The nanobody covered a largely hydrophobic patch of β-strands and neighbouring loops on its target, an invasion associated locus B family protein from Gammaproteobacteria. Every structure and binding outcome here was computed, and none was tested at the bench.

Target sequence: LAMELTLVGDRIEGVLLLPFGLVLDQGVVLQIDELPQGQALRFRTCLPAGCVVPVSFDARQTAALRAGTALKAKVLPEGGQATVMTISLK

Starting nanobody: QVQLVESGGGLVQAGGSLRLSCAASGSISGAISVGWYRQAPGKQRELVATILLQIRPIYADSVKGRFTISRDNAKNTVYLQMNSLKPEDTAVYYCRHGYLTYSGQYPYWGQGTQVTVSS

Folding the sequences together gives this model.
Amino acid sequence: LAMELTLVGDRIEGVLLLPFGLVLDQGVVLQIDELPQGQALRFRTCLPAGCVVPVSFDARQTAALRAGTALKAKVLPEGGQATVMTISLK
Amino acid sequence: QVQLVESGGGLVQAGGSLRLSCAASGSISGAISVGWYRQAPGKQRELVATILLQIRPIYADSVKGRFTISRDNAKNTVYLQMNSLKPEDTAVYYCRHGYLTYSGQYPYWGQGTQVTVSS
Repeated sequence: LAMELTLVGDRIEGVLLLPFGLVLDQGVVLQIDELPQGQALRFRTCLPAGCVVPVSFDARQTAALRAGTALKAKVLPEGGQATVMTISLK
Repeated sequence: QVQLVESGGGLVQAGGSLRLSCAASGSISGAISVGWYRQAPGKQRELVATILLQIRPIYADSVKGRFTISRDNAKNTVYLQMNSLKPEDTAVYYCRHGYLTYSGQYPYWGQGTQVTVSS
């Protein structure tokens, strides 16, 4: 799990890079530390380095990302059970 | 590696228009972002506009409604149409292409092109 994030005013726009082998039509659910989960995000495409998901964070979520310690991505592996992937924010 | 060459900068009166171009030495279809940043004297480099994943244009609030970013994959070129220019838009404009792998971000920058807006 990798990401490129861009601060736009008090919001963030970006892209997540996820591994291959995920059920794409189930999307990705994000959670910042212990805050409530967001809605499922749609995959845009898969590139040679992995599958990508565009993301947007509003001002509240952006503040939480800057103050938080982890971003969790909930995904469904093909043929498996729902799994949480974690990226450190520090 | 990938080389970026900006063109189209210059001197223009307030209210005028300019179109910047950024030609890449290779395909831009693999970039996760392509866009423009600017830096005025004594200020930090700031986002102007970027296109995420070929579909989502993102603009700084200060340029929304006046600037339009576009891309031509066949020509490996990104454009910035700047209308209703203000003296505050005076800066060096840099083209940026971003690539992302599991090991991190890999940004490429052009040399910059000067835009000067006179009152």

Residues are numbered sequentially along each chain, without an antibody numbering scheme. The patch included the target's V8, V15, L17, V52 and P54, with charges at E4, E13 and R44. Each variant was built on the reference, the best design up to that point.

## Variant 1: I32→K, R96→N

In this model, I32→K with R96→N appeared to leave the binder far worse at binding. In the reference, CDR1's I32 lay against target E4 and V15, and CDR3's R96 formed a salt bridge with E4. The variant could not be placed reliably, so the lost bridge and the new charge beside V15 were both only suspects.

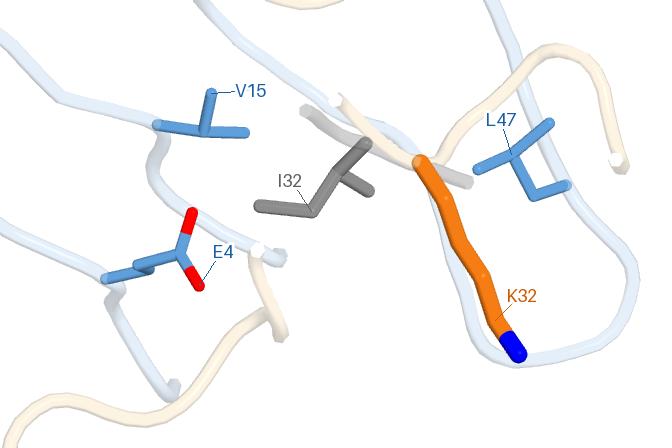
I32→K laid onto the reference pose near target E4, V15 and L47, with the old side chain gray, the new one orange and target residues blue. The close-ups each come from a single predicted structure, whose polar contacts are dashed; some don't hold up in repeat predictions, and the text doesn't count them.

## Variant 2: I55→W, I58→Y, R96→H

With I55→W, I58→Y and R96→H, predicted affinity fell steeply. In CDR2, I55 had touched target R44, and I58 target V8 and E13. No dependable pose emerged. Histidine, shorter and mostly neutral, would replace R96 poorly in its salt bridge, though the bulky new rings may also have mattered.

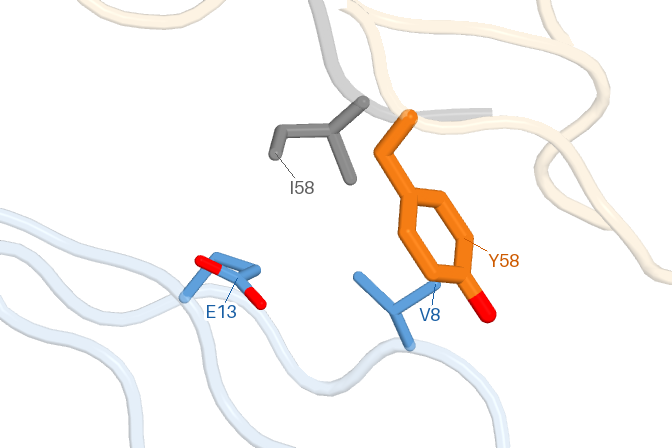
I58→Y beside target V8 and E13.

## Variant 3: L100→K

In the L100→K variant, modelled recognition was much poorer than in the reference. CDR3's L100 had nestled among target A2, M3, E4 and L17. With lysine the binding position became uncertain, suggesting that this mostly nonpolar spot resisted a positive charge despite E4 nearby.

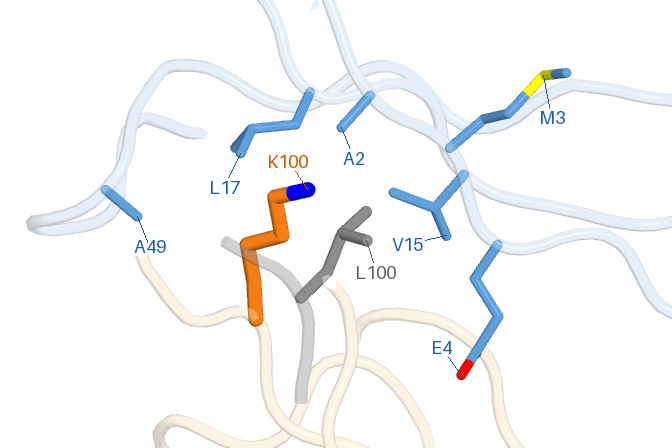
L100→K laid onto the reference pose among target A2, M3, E4, V15 and L17.

## Variant 4: I55→Y

For I55→Y, expected binding was stronger than the reference's. Both side chains rested against target R44, so the contacts alone did not explain the gain, although a tyrosine ring can pair favorably with arginine's flat, charged end. This variant became the reference.

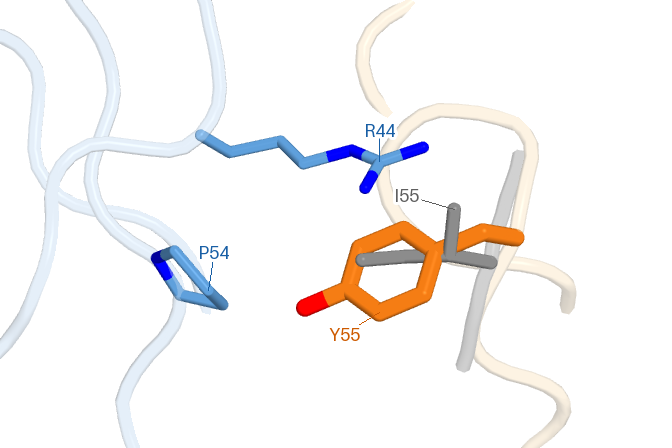
I55→Y beside target R44 and P54.

## Variant 5: G30→E, I32→V

The G30→E, I32→V variant was predicted to bind more tightly. In CDR1, G30 had only grazed target L47, whereas E30 reached the target's loop residue P48. The smaller V32 kept target V15 but let go of E4, and the binder's L100 picked up V15. Neither mutation was tested alone, and both were carried forward.

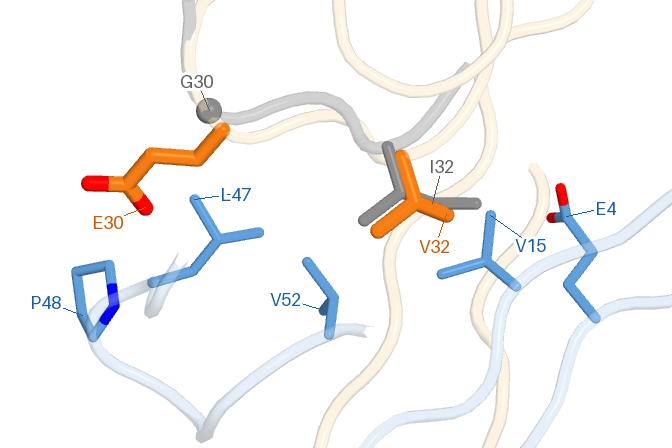
I32→V and G30→E with target E4, V15, L47 and P48.

## Variant 6: Y55→S, R56→I, L100→I

Together, Y55→S, R56→I and L100→I appeared to make the modelled binder far weaker. S55 hydrogen-bonded to target R44 in place of the ring contact. I56 touched target P54 but gave up arginine's salt bridge to target E13 and hydrogen bond to target S56. I100 lost target A2 and V15. Any of these losses could have contributed.

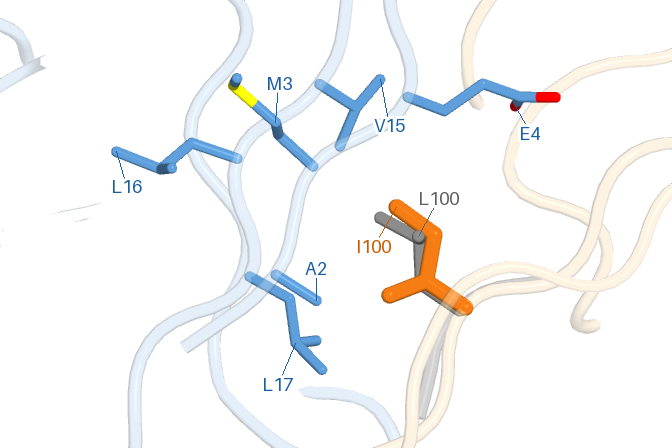
L100→I among target A2, M3, E4, V15 and L17.

## Variant 7: Y55→V, L100→F

For Y55→V with L100→F, computed affinity fell. V55 scarcely reached target R44. F100 kept leucine's partners and added target V52, while the binder's Q105 gained a hydrogen bond to target E4. These additions may not have repaid the loss of tyrosine, or phenylalanine may itself have fitted less well.

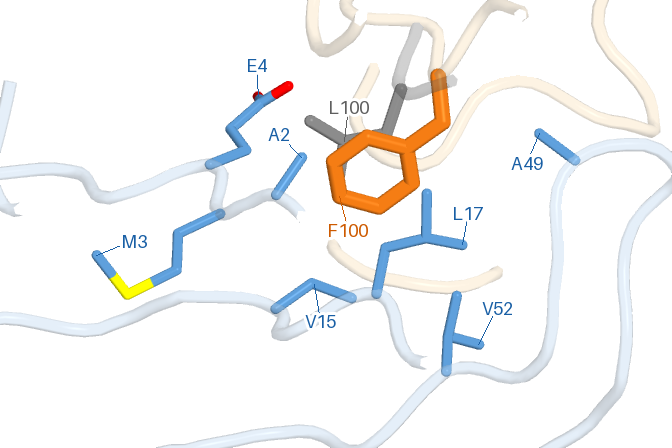
L100→F with target A2, M3, V15, L17 and V52.

## Variant 8: Y55→G, I58→L, L100→F

With Y55→G, I58→L and L100→F, predicted recognition was poorer than in the reference. L58 retained target V8 and E13, and F100 again reached target V52. However, G55 lost target R44, and the binder's unchanged R56 lost its bonds to target E13 and S56. Glycine may have loosened CDR2.

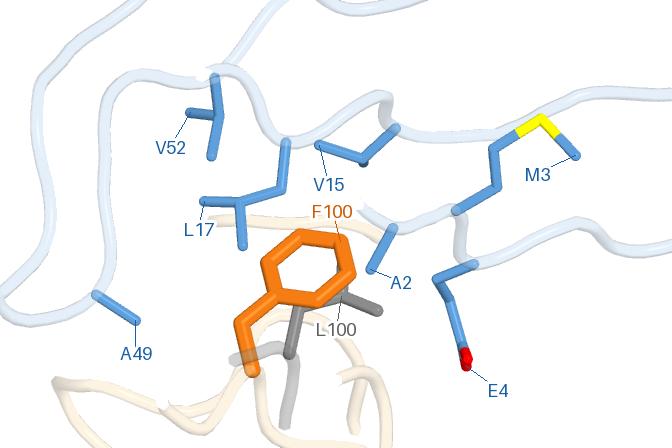
L100→F near target M3, E4, V15, L17 and V52.

## Variant 9: Y55→N, I58→T

For Y55→N with I58→T, expected binding was far weaker, and the model found no trustworthy pose. Small polar side chains replaced those covering target R44, V8 and E13, plausibly stripping CDR2 of useful nonpolar surface.

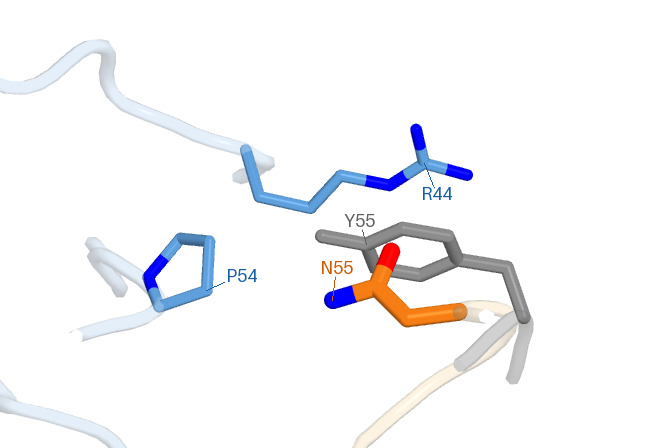
Y55→N laid onto the reference pose beside target R44 and P54.

## Variant 10: V32→L

The V32→L variant was predicted to bind much more weakly. Leucine kept target V15 and added E4, but other contacts vanished: the binder's framework L47 left target V8, its L53 left P54, and its L100 left E4. Unlike valine and isoleucine, leucine branches farther from the backbone, which may have nudged the whole binder out of position.

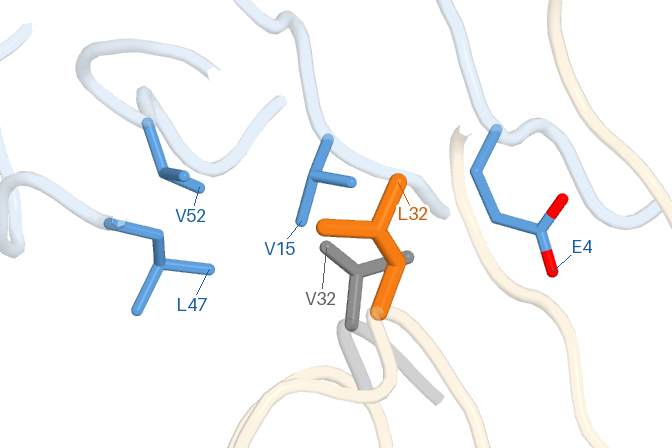
V32→L with target E4, V15, L47 and V52.

## Variant 11: S33→E, L52→M

In this model, S33→E with L52→M left the binder far worse at binding, with no settled pose. CDR1's S33 had hydrogen-bonded to target E4, and CDR2's L52 had covered target E13 and G14. Repulsion between E33 and target E4 was a likely cause, though methionine's part was not isolated.

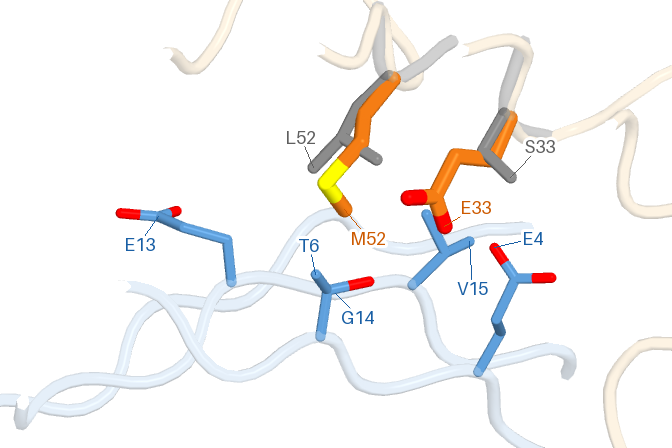
L52→M and S33→E with target E4, E13 and G14.

## Variant 12: L53→M

For L53→M, predicted affinity dropped. CDR2's L53 had sat among target V15, R44, V52 and P54, while methionine kept only V15 and V52. A branched side chain apparently filled this hollow better than a flexible, straight one.

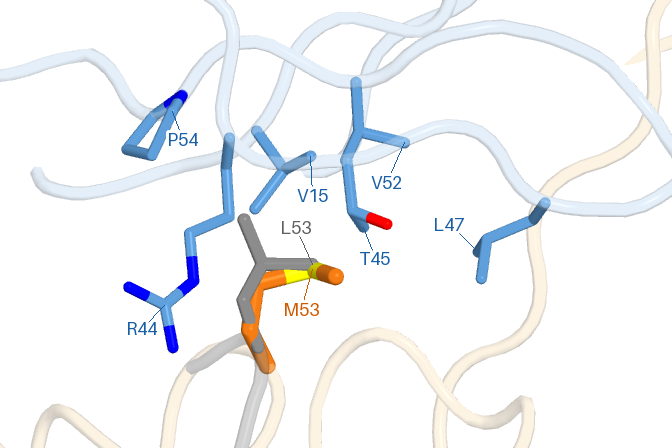
L53→M among target V15, R44, V52 and P54.

## Variant 13: G98→A

In the G98→A variant, modelled recognition roughly equalled the reference's. Alanine gave CDR3 contact with target E4, which glycine had only brushed. Around E4, the binder's V32 and Q105 gained interactions while S33 lost its hydrogen bond, perhaps an even trade. The mutation was not kept.

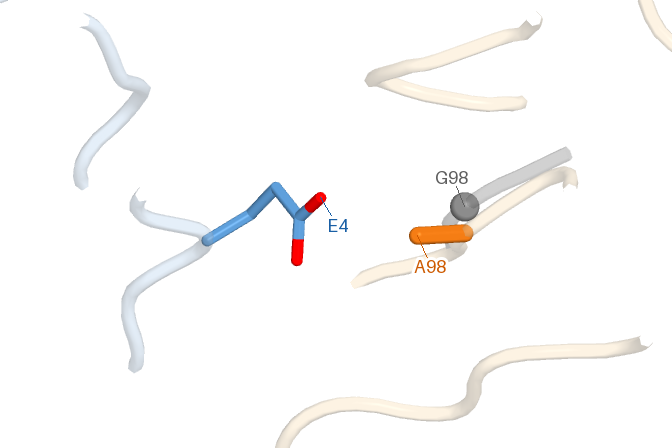
G98→A beside target E4.

## Variant 14: Y102→A

For Y102→A, expected binding was about on par with the reference's, which stayed in place. In CDR3, tyrosine had only skimmed target L17 and A49, and alanine skimmed L1 and L17. The ring seemed to contribute little.

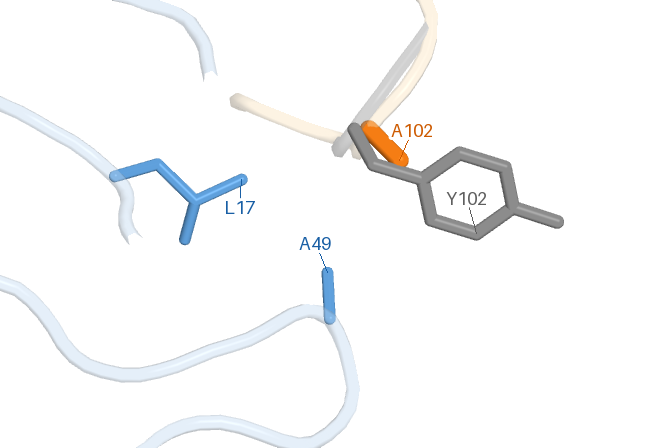
Y102→A near target L17 and A49.

## Variant 15: G98→A, Y102→M, Q105→S

The G98→A, Y102→M, Q105→S variant was predicted to bind more strongly. A98 again met target E4, and M102 settled against target L1 and L17. S105 hydrogen-bonded to E4, which glutamine had hardly contacted, while the binder's S33 lost its bond there. Since G98→A alone had been neutral, the gain probably needed M102, S105 or both. All three mutations were carried forward.

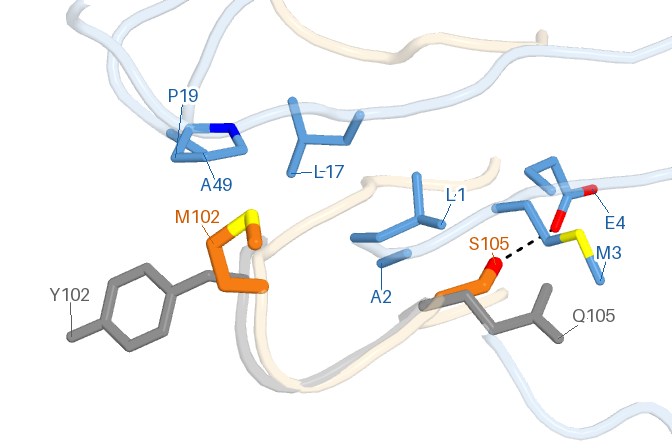
Y102→M and Q105→S with target L1, E4 and L17.

## Variant 16: E30→M, L100→W, T101→F

Combining E30→M, L100→W and T101→F appeared to leave the modelled binder far weaker. M30 kept target P48 and added target L47, W100 kept leucine's partners, and F101 found no lasting contact where threonine had been marginal. Elsewhere, the binder's V32 lost target V15, and its L53 lost target R44 and V52. The added bulk may have levered these residues away.

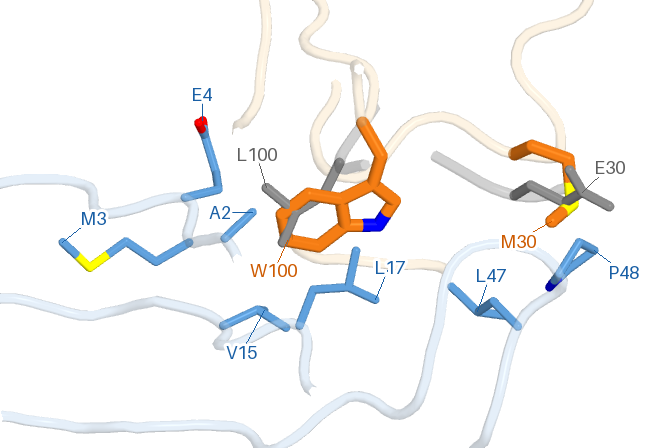
L100→W and E30→M with target M3, V15, L17, L47 and P48.

## What the predictions favor

The best design was variant 15, predicted to bind far better than the start and with a confidently modelled interface. It carried G30→E, I32→V, I55→Y, G98→A, Y102→M and Q105→S.

Final nanobody: QVQLVESGGGLVQAGGSLRLSCAASGSISEAVSVGWYRQAPGKQRELVATILLQYRPIYADSVKGRFTISRDNAKNTVYLQMNSLKPEDTAVYYCRHAYLTMSGSYPYWGQGTQVTVSS

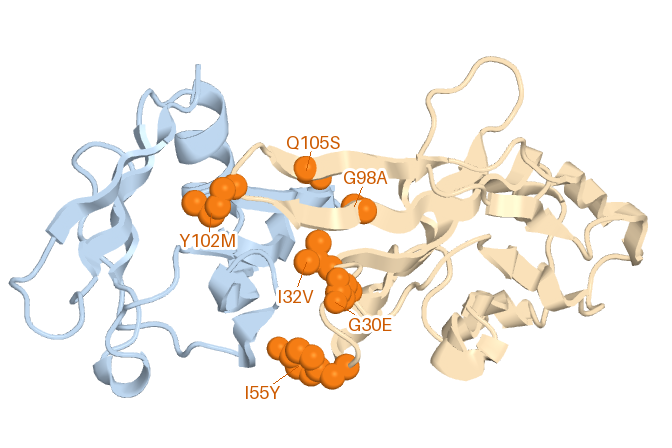
The whole final complex, with the target pale blue, the binder pale orange and side chains that differ from the start as orange spheres.

The predictions favored closely fitting nonpolar side chains at the centre: valine at binder position 32 against target V15, leucine at 53 between target V15 and P54, and leucine at 100 between target A2 and L17. Binder L47, L52 and I58 covered the stretch around target V8, E13 and G14, and tyrosine at 55 suited target R44.

The best design also paired the target's glutamates with arginines, R96 to E4 and R56 to E13, and added a hydrogen bond from S105 to E4. At the edges, binder E30 met target P48 and M102 met target L1 and L17, though these positions, like 105, improved the prediction only in combinations.

The clearest things to avoid were lysine at binder position 100, leucine at 32 and methionine at 53. Mutations made in groups also argued, less firmly, against removing either arginine, shrinking Y55, placing an acid beside target E4 or putting large rings at 100 and 101.